Replacements in an antibody Fv against a Conexibacter arvalis cupin protein

The starting design was an antibody Fv, modelled with its heavy chain lying across strands of the target and its light chain reaching neighbouring loops. The target was the (S)-ureidoglycine aminohydrolase cupin domain-containing protein of Conexibacter arvalis, or possibly one domain of it.

Target sequence: MAMHRMETAGAALTPAGRKATTIAGDPVEAWTALYEDERVEVGVWECTPGSFTSHWDGRTESIHVISGEGTLIEEDGTRHELTPGALVVMPAGARGTWEIRETIVKSYTIVQSG

Starting design: VH: EVQLVESGGGLIQPGGSLRLSCAASGFAFSNFKMSWVRQAPGKGLEWVSVIYVSGSTNYADSVKGRFTISRDNSKNTLYLQMSSLRAEDTAVYYCARDHDYAMDYWGQGTMVTVSS VL: DIQMTQSPFTLSASVGDRVTITCRASQSVGGKLNWYQQKPGKAPKLLIYAASNLQSGVPSRFSGSESGTDFTLTISSLQPEDFATYYCQQSYGRPWTFGQGTKVEIK

Residues were numbered sequentially along each chain, not by an antibody convention. All structures were predictions, and every statement about binding came from scoring their interfaces, not from measurement.

Heavy Asn31, Phe32 and His99 gathered around target Trp31. Heavy Lys33 formed a salt bridge with target Glu36, and heavy Tyr52, Val53 and Ser54 lined the target from Tyr35 to Glu38. Further salt bridges joined heavy Asp100 to target Arg59 and light Arg94 to target Glu38. Each variant was made from, and compared with, the best design so far, called the baseline.

1. Light Tyr92→Leu replaced a CDR-L3 ring that rested against Gly114 at the end of the target chain. The variant scored below the baseline and was set aside. Leucine only grazed target Ser113 and Gly114, which suggested that the shorter side chain could not supply the packing of the ring.

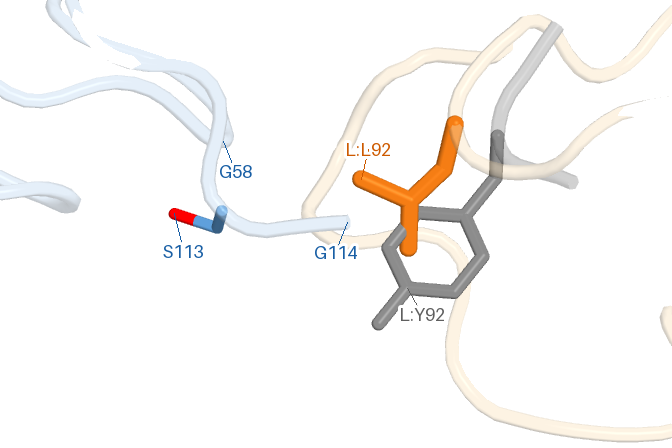
Light Tyr92→Leu, with the old side chain in gray, the new one in orange, and target Gly58, Ser113 and Gly114 in blue. Only one of the repeated predictions is pictured each time, with dashes for its possible hydrogen bonds; the text goes by what most predictions agree on, which may be fewer bonds.

2. Heavy Tyr52→Lys put a positive charge in CDR-H2, where tyrosine had lain along target Glu36, Asp37 and Glu38. The replacement was predicted to be severely damaging, and tyrosine stayed. The variant could not be placed reliably on the target. This acidic stretch may have needed the broad surface of a ring more than a flexible countercharge.

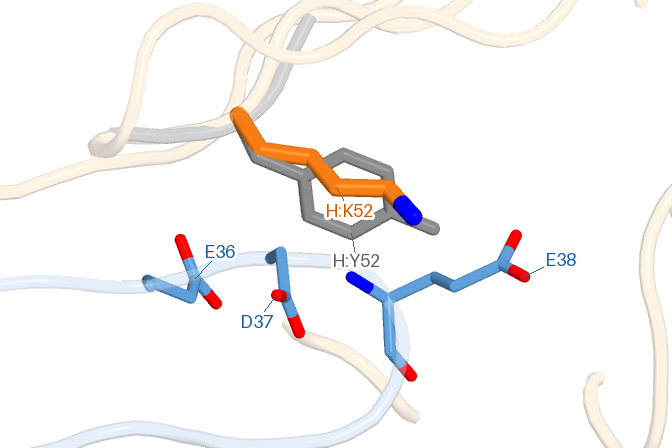
Heavy Tyr52→Lys, laid onto the baseline pose, with target Glu36, Asp37 and Glu38.

3. Heavy Phe32→Asn exchanged the CDR-H1 ring that touched target Trp31 for a small polar amide. This was a far poorer predicted binder and was dropped. Its pose was uncertain, so new contacts could not be read, but loss of aromatic packing against the tryptophan was a plausible cause.

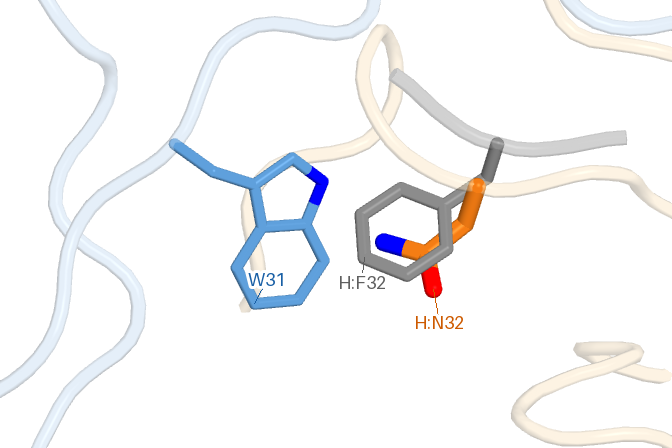
Heavy Phe32→Asn, shown with target Trp31.

4. Heavy Tyr101→Arg altered a CDR-H3 residue that hydrogen-bonded to the backbone of target Glu38 and leaned on target Gln112. The variant was predicted to bind more weakly, so the baseline stood. No dependable arrangement of the complex emerged. Arginine can also donate hydrogen bonds, but perhaps could not reproduce the way the rigid tyrosine combined bonding with packing.

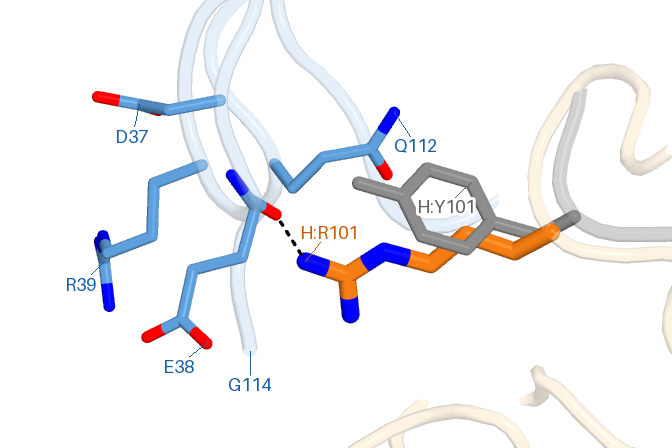
Heavy Tyr101→Arg, shown with target Asp37, Glu38, Arg39, Gln112 and Gly114.

5. Heavy His99→Phe substituted a larger, nonpolar ring for the CDR-H3 imidazole that lay against target Trp31. It scored below the baseline, and histidine was retained. The modelled placement was too doubtful to show why, although the smaller size or the polarity of histidine may have mattered.

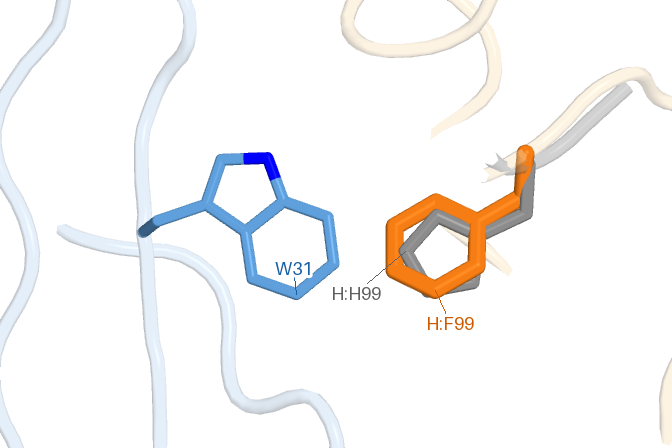
Heavy His99→Phe, superimposed on the baseline pose, with target Trp31.

6. Heavy Asn31→Thr removed the CDR-H1 amide at a position that hydrogen-bonded to the target backbone at Trp31 and Ala33. The replacement was predicted to destabilize the complex greatly and was not kept. The Fv had no well-defined position afterward. Threonine, shorter and branched near the main chain, probably could not make the same bonds.

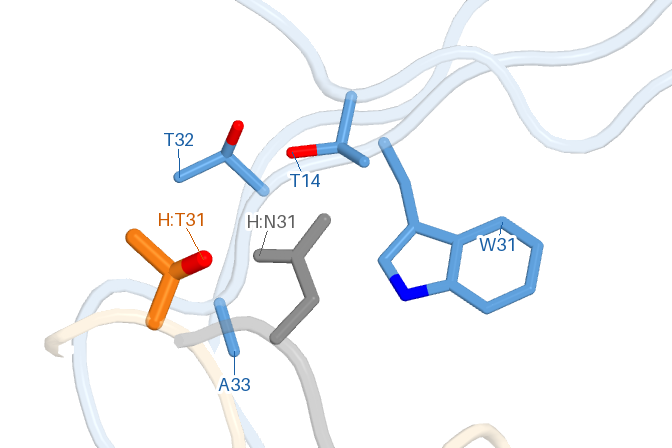
Heavy Asn31→Thr, shown with target Thr14, Trp31, Thr32 and Ala33.

7. Heavy Asn31→Arg placed a long, charged side chain at the same backbone-binding position. This variant scored far below the baseline, leaving asparagine in place. Its pose was also unreliable. Taken with the threonine result, it suggested that the site needed the particular reach and donor-acceptor pairing of asparagine, and that polarity alone was not enough.

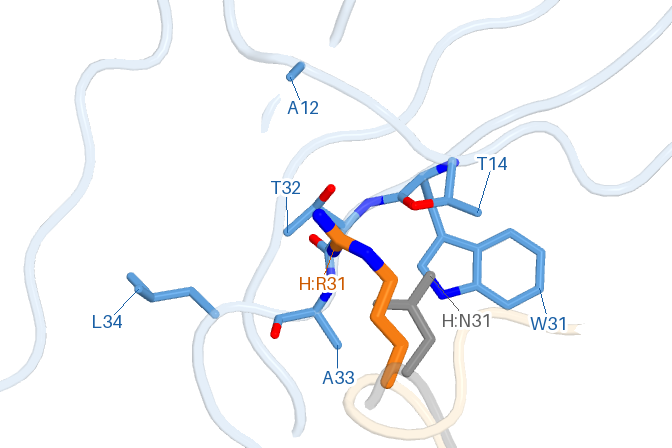
Heavy Asn31→Arg, laid onto the baseline pose, with target Ala12, Thr14, Trp31, Thr32, Ala33 and Leu34.

8. Light Asn53→Ser shortened a CDR-L2 residue that only brushed target His55 and Asp57. Weaker binding was predicted, and the variant was discarded. Serine made no consistent contact with the target. The faint contacts of asparagine may have contributed something, but they did not clearly explain the result.

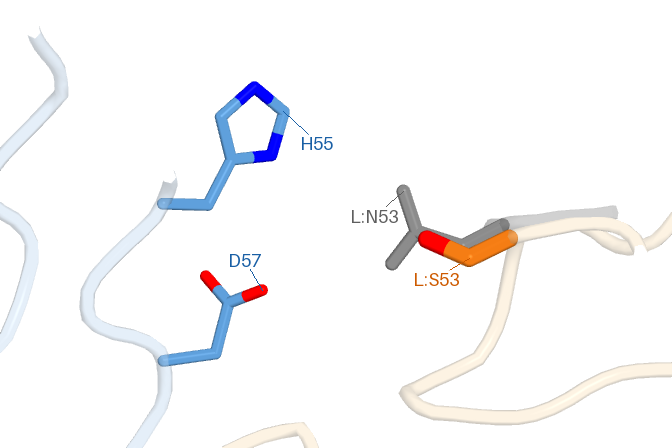
Light Asn53→Ser, shown with target His55 and Asp57.

9. Heavy Ala28→Leu enlarged a CDR-H1 side chain that sat against target Thr14. The result was a much poorer predicted binder, so alanine remained. No trustworthy pose was obtained. One possibility was that, as the Fv then sat, the space beside Thr14 was too tight for leucine.

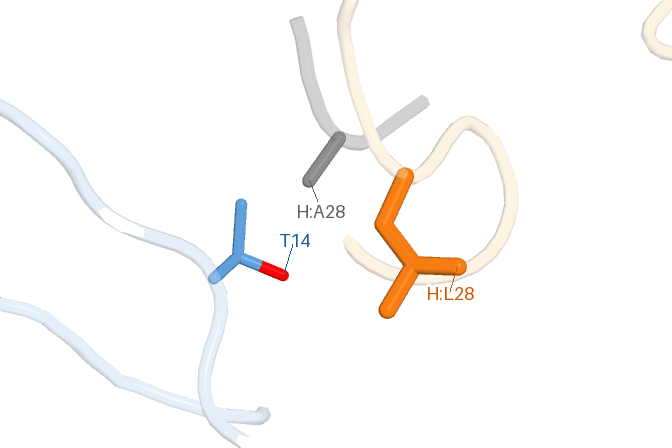
Heavy Ala28→Leu, shown with target Thr14.

10. Light Lys32→Asp reversed the charge of a CDR-L1 residue that lay against target Gly58 and hydrogen-bonded to its backbone and to target Gln112. The replacement was predicted to be advantageous, and the variant became the baseline. Aspartate formed a salt bridge with target Arg59, although it also came close to the like-charged target Asp57. The pose shifted: heavy Asn31 gained hydrogen bonds to target Thr14 and Thr32, and heavy Phe32 gained packing against Thr14. Meanwhile, heavy Asp100 lost its bridge to Arg59, and packing was lost between heavy Ala28 and Thr14 and between light Tyr92 and target Gly114. The new charge pair and the added CDR-H1 contacts apparently outweighed these costs.

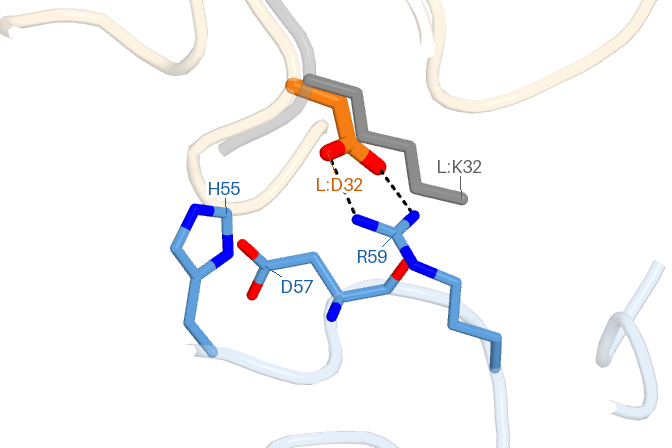
Light Lys32→Asp, with the old binder laid onto the new pose, and target His55, Asp57 and Arg59.

11. Light Gly31→Leu added a side chain to a CDR-L1 position whose backbone hydrogen-bonded to target Asp57. The variant was predicted to bind more tightly and became the baseline, now carrying both light Leu31 and Asp32. Leucine kept the backbone bond and settled against target His55 and Arg95. The gain probably came from covering surface that glycine could not reach.

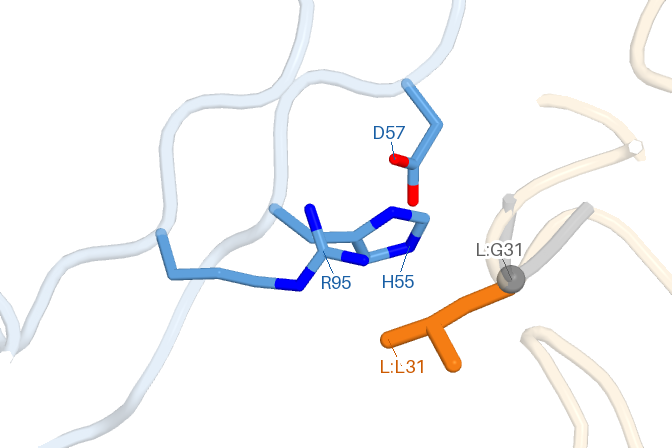
Light Gly31→Leu, shown with target His55, Asp57 and Arg95.

12. Heavy His99→Arg replaced the histidine, still resting against target Trp31, with a longer cation. The variant scored below the baseline and was not carried forward. Arginine kept the Trp31 contact, formed a salt bridge with target Glu29, and both touched target Ala16 and hydrogen-bonded to its backbone. The backbone of heavy Val53 also gained a bond to target Glu36. However, heavy Asp100 now lay near the like-charged Glu29, and heavy Asn31 lost its bond to the backbone of target Ala33. These costs may have exceeded the gains, and, as with phenylalanine, a larger residue seemed to suit the site less well.

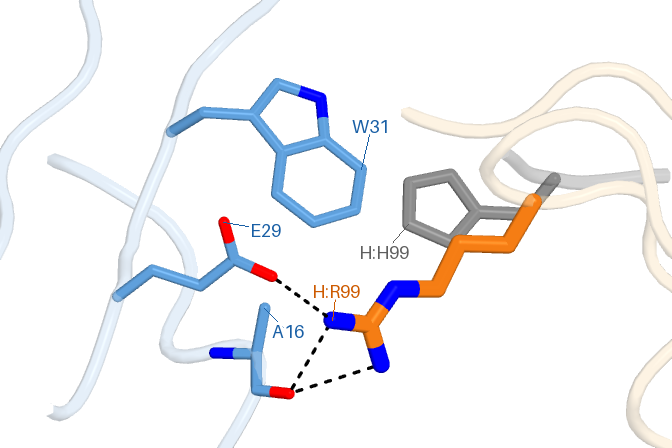
Heavy His99→Arg, shown with target Ala16, Glu29 and Trp31.

13. Heavy Val53→Leu lengthened a CDR-H2 side chain in contact with target Glu36. It was predicted to be tolerated, with no clear gain, so valine stayed. Leucine made the same contact, while heavy Asn31 lost its bonds to target Thr32 and the Ala33 backbone. Either aliphatic residue seemed able to provide the packing here.

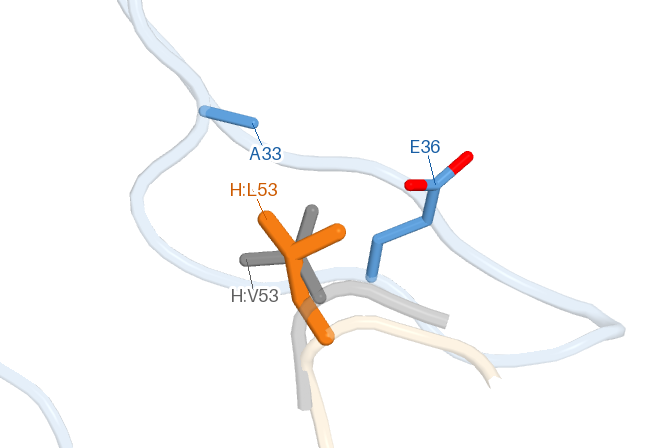
Heavy Val53→Leu, shown with target Ala33 and Glu36.

14. Light Ser91→Gly removed a CDR-L3 side chain that had no persistent contact with the target. The variant scored about level with the baseline, which was kept. Glycine did not engage the target either. Elsewhere, the backbone of heavy Val53 gained a bond to target Glu36, light Arg94 came against target Glu38, and light Asp32 was no longer close to target Asp57. These rearrangements looked favorable but apparently had little net effect.

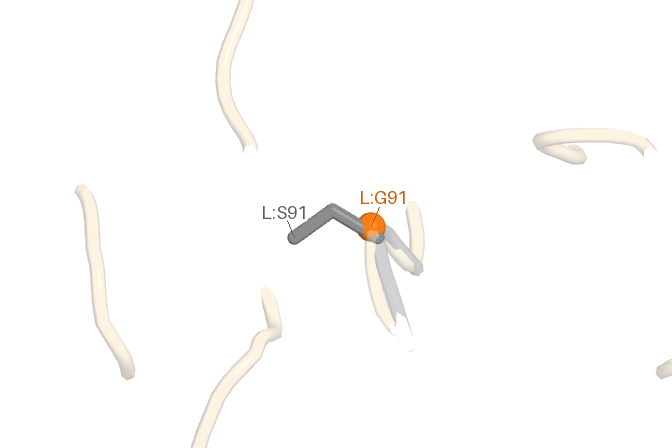
Light Ser91→Gly, with no target residue near enough to be drawn.

15. Heavy Ala28→Pro introduced a compact ring where alanine, since the pose shift, had only skimmed target Thr14. Predicted binding was essentially unchanged, and alanine was retained. Proline restored packing against Thr14, but heavy Asn31 lost its bonds to target Thr32 and the Ala33 backbone, so the effects may have cancelled. Leucine had been tried here on the earlier pose, so the two replacements were not directly comparable.

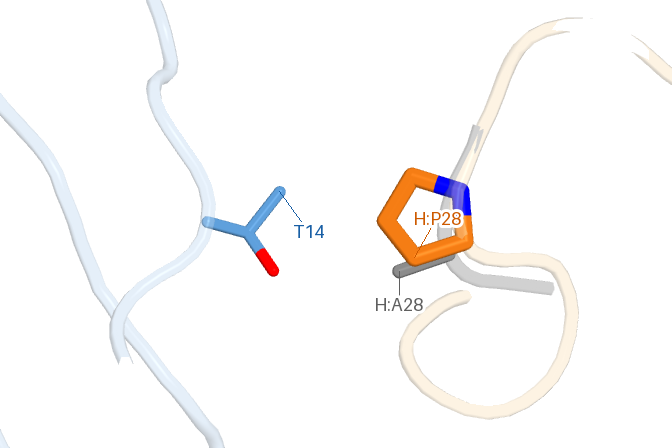
Heavy Ala28→Pro, shown with target Thr14.

The best design overall was variant 11, carrying light Lys32→Asp and light Gly31→Leu. It scored far above the starting design, and its interface was predicted with confidence.

Final design: VH: EVQLVESGGGLIQPGGSLRLSCAASGFAFSNFKMSWVRQAPGKGLEWVSVIYVSGSTNYADSVKGRFTISRDNSKNTLYLQMSSLRAEDTAVYYCARDHDYAMDYWGQGTMVTVSS VL: DIQMTQSPFTLSASVGDRVTITCRASQSVGLDLNWYQQKPGKAPKLLIYAASNLQSGVPSRFSGSESGTDFTLTISSLQPEDFATYYCQQSYGRPWTFGQGTKVEIK

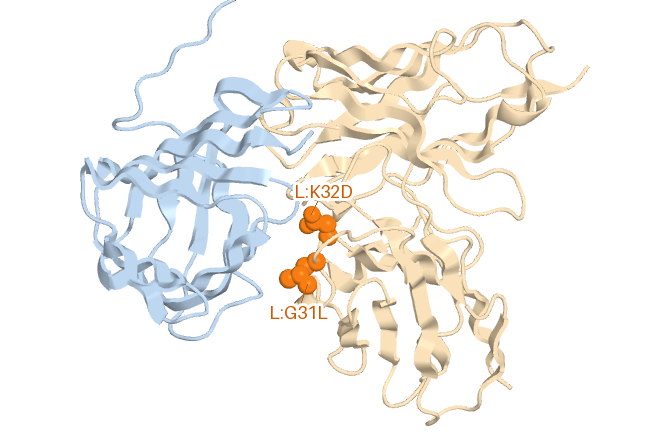
The whole final complex, with the target in pale blue, the binder in pale orange, and the side chains that differ from the start as orange spheres.

On the light chain, the predictions favored an acidic residue at position 32, paired with target Arg59, and a hydrophobic side chain at position 31, covering target His55 and Arg95. On the heavy chain, they favored the amide of Asn31 for hydrogen bonding along the target strands, the aromatic Phe32 and compact His99 against target Trp31, and the ring of Tyr52 across target Glu36 to Glu38. Tyrosine was also preferred at heavy 101, which ended against target Arg59 and Gln112, and at light 92, which ended against target Asp57 and Gly58, though both were tested only before the pose shifted. Heavy Lys33 and Ser54 held target Glu36 but were never varied.

Leucine at heavy 53, proline at heavy 28 and glycine at light 91 were tolerated without predicted benefit. The predictions argued most strongly against replacing heavy Asn31, giving up the rings at heavy 32 and 52, or placing leucine at heavy 28 in the starting pose. They also disfavored enlarging heavy His99 and shortening light Asn53. Despite the acidic residues on this face of the target, every lysine or arginine introduced gave a poorer predicted binder.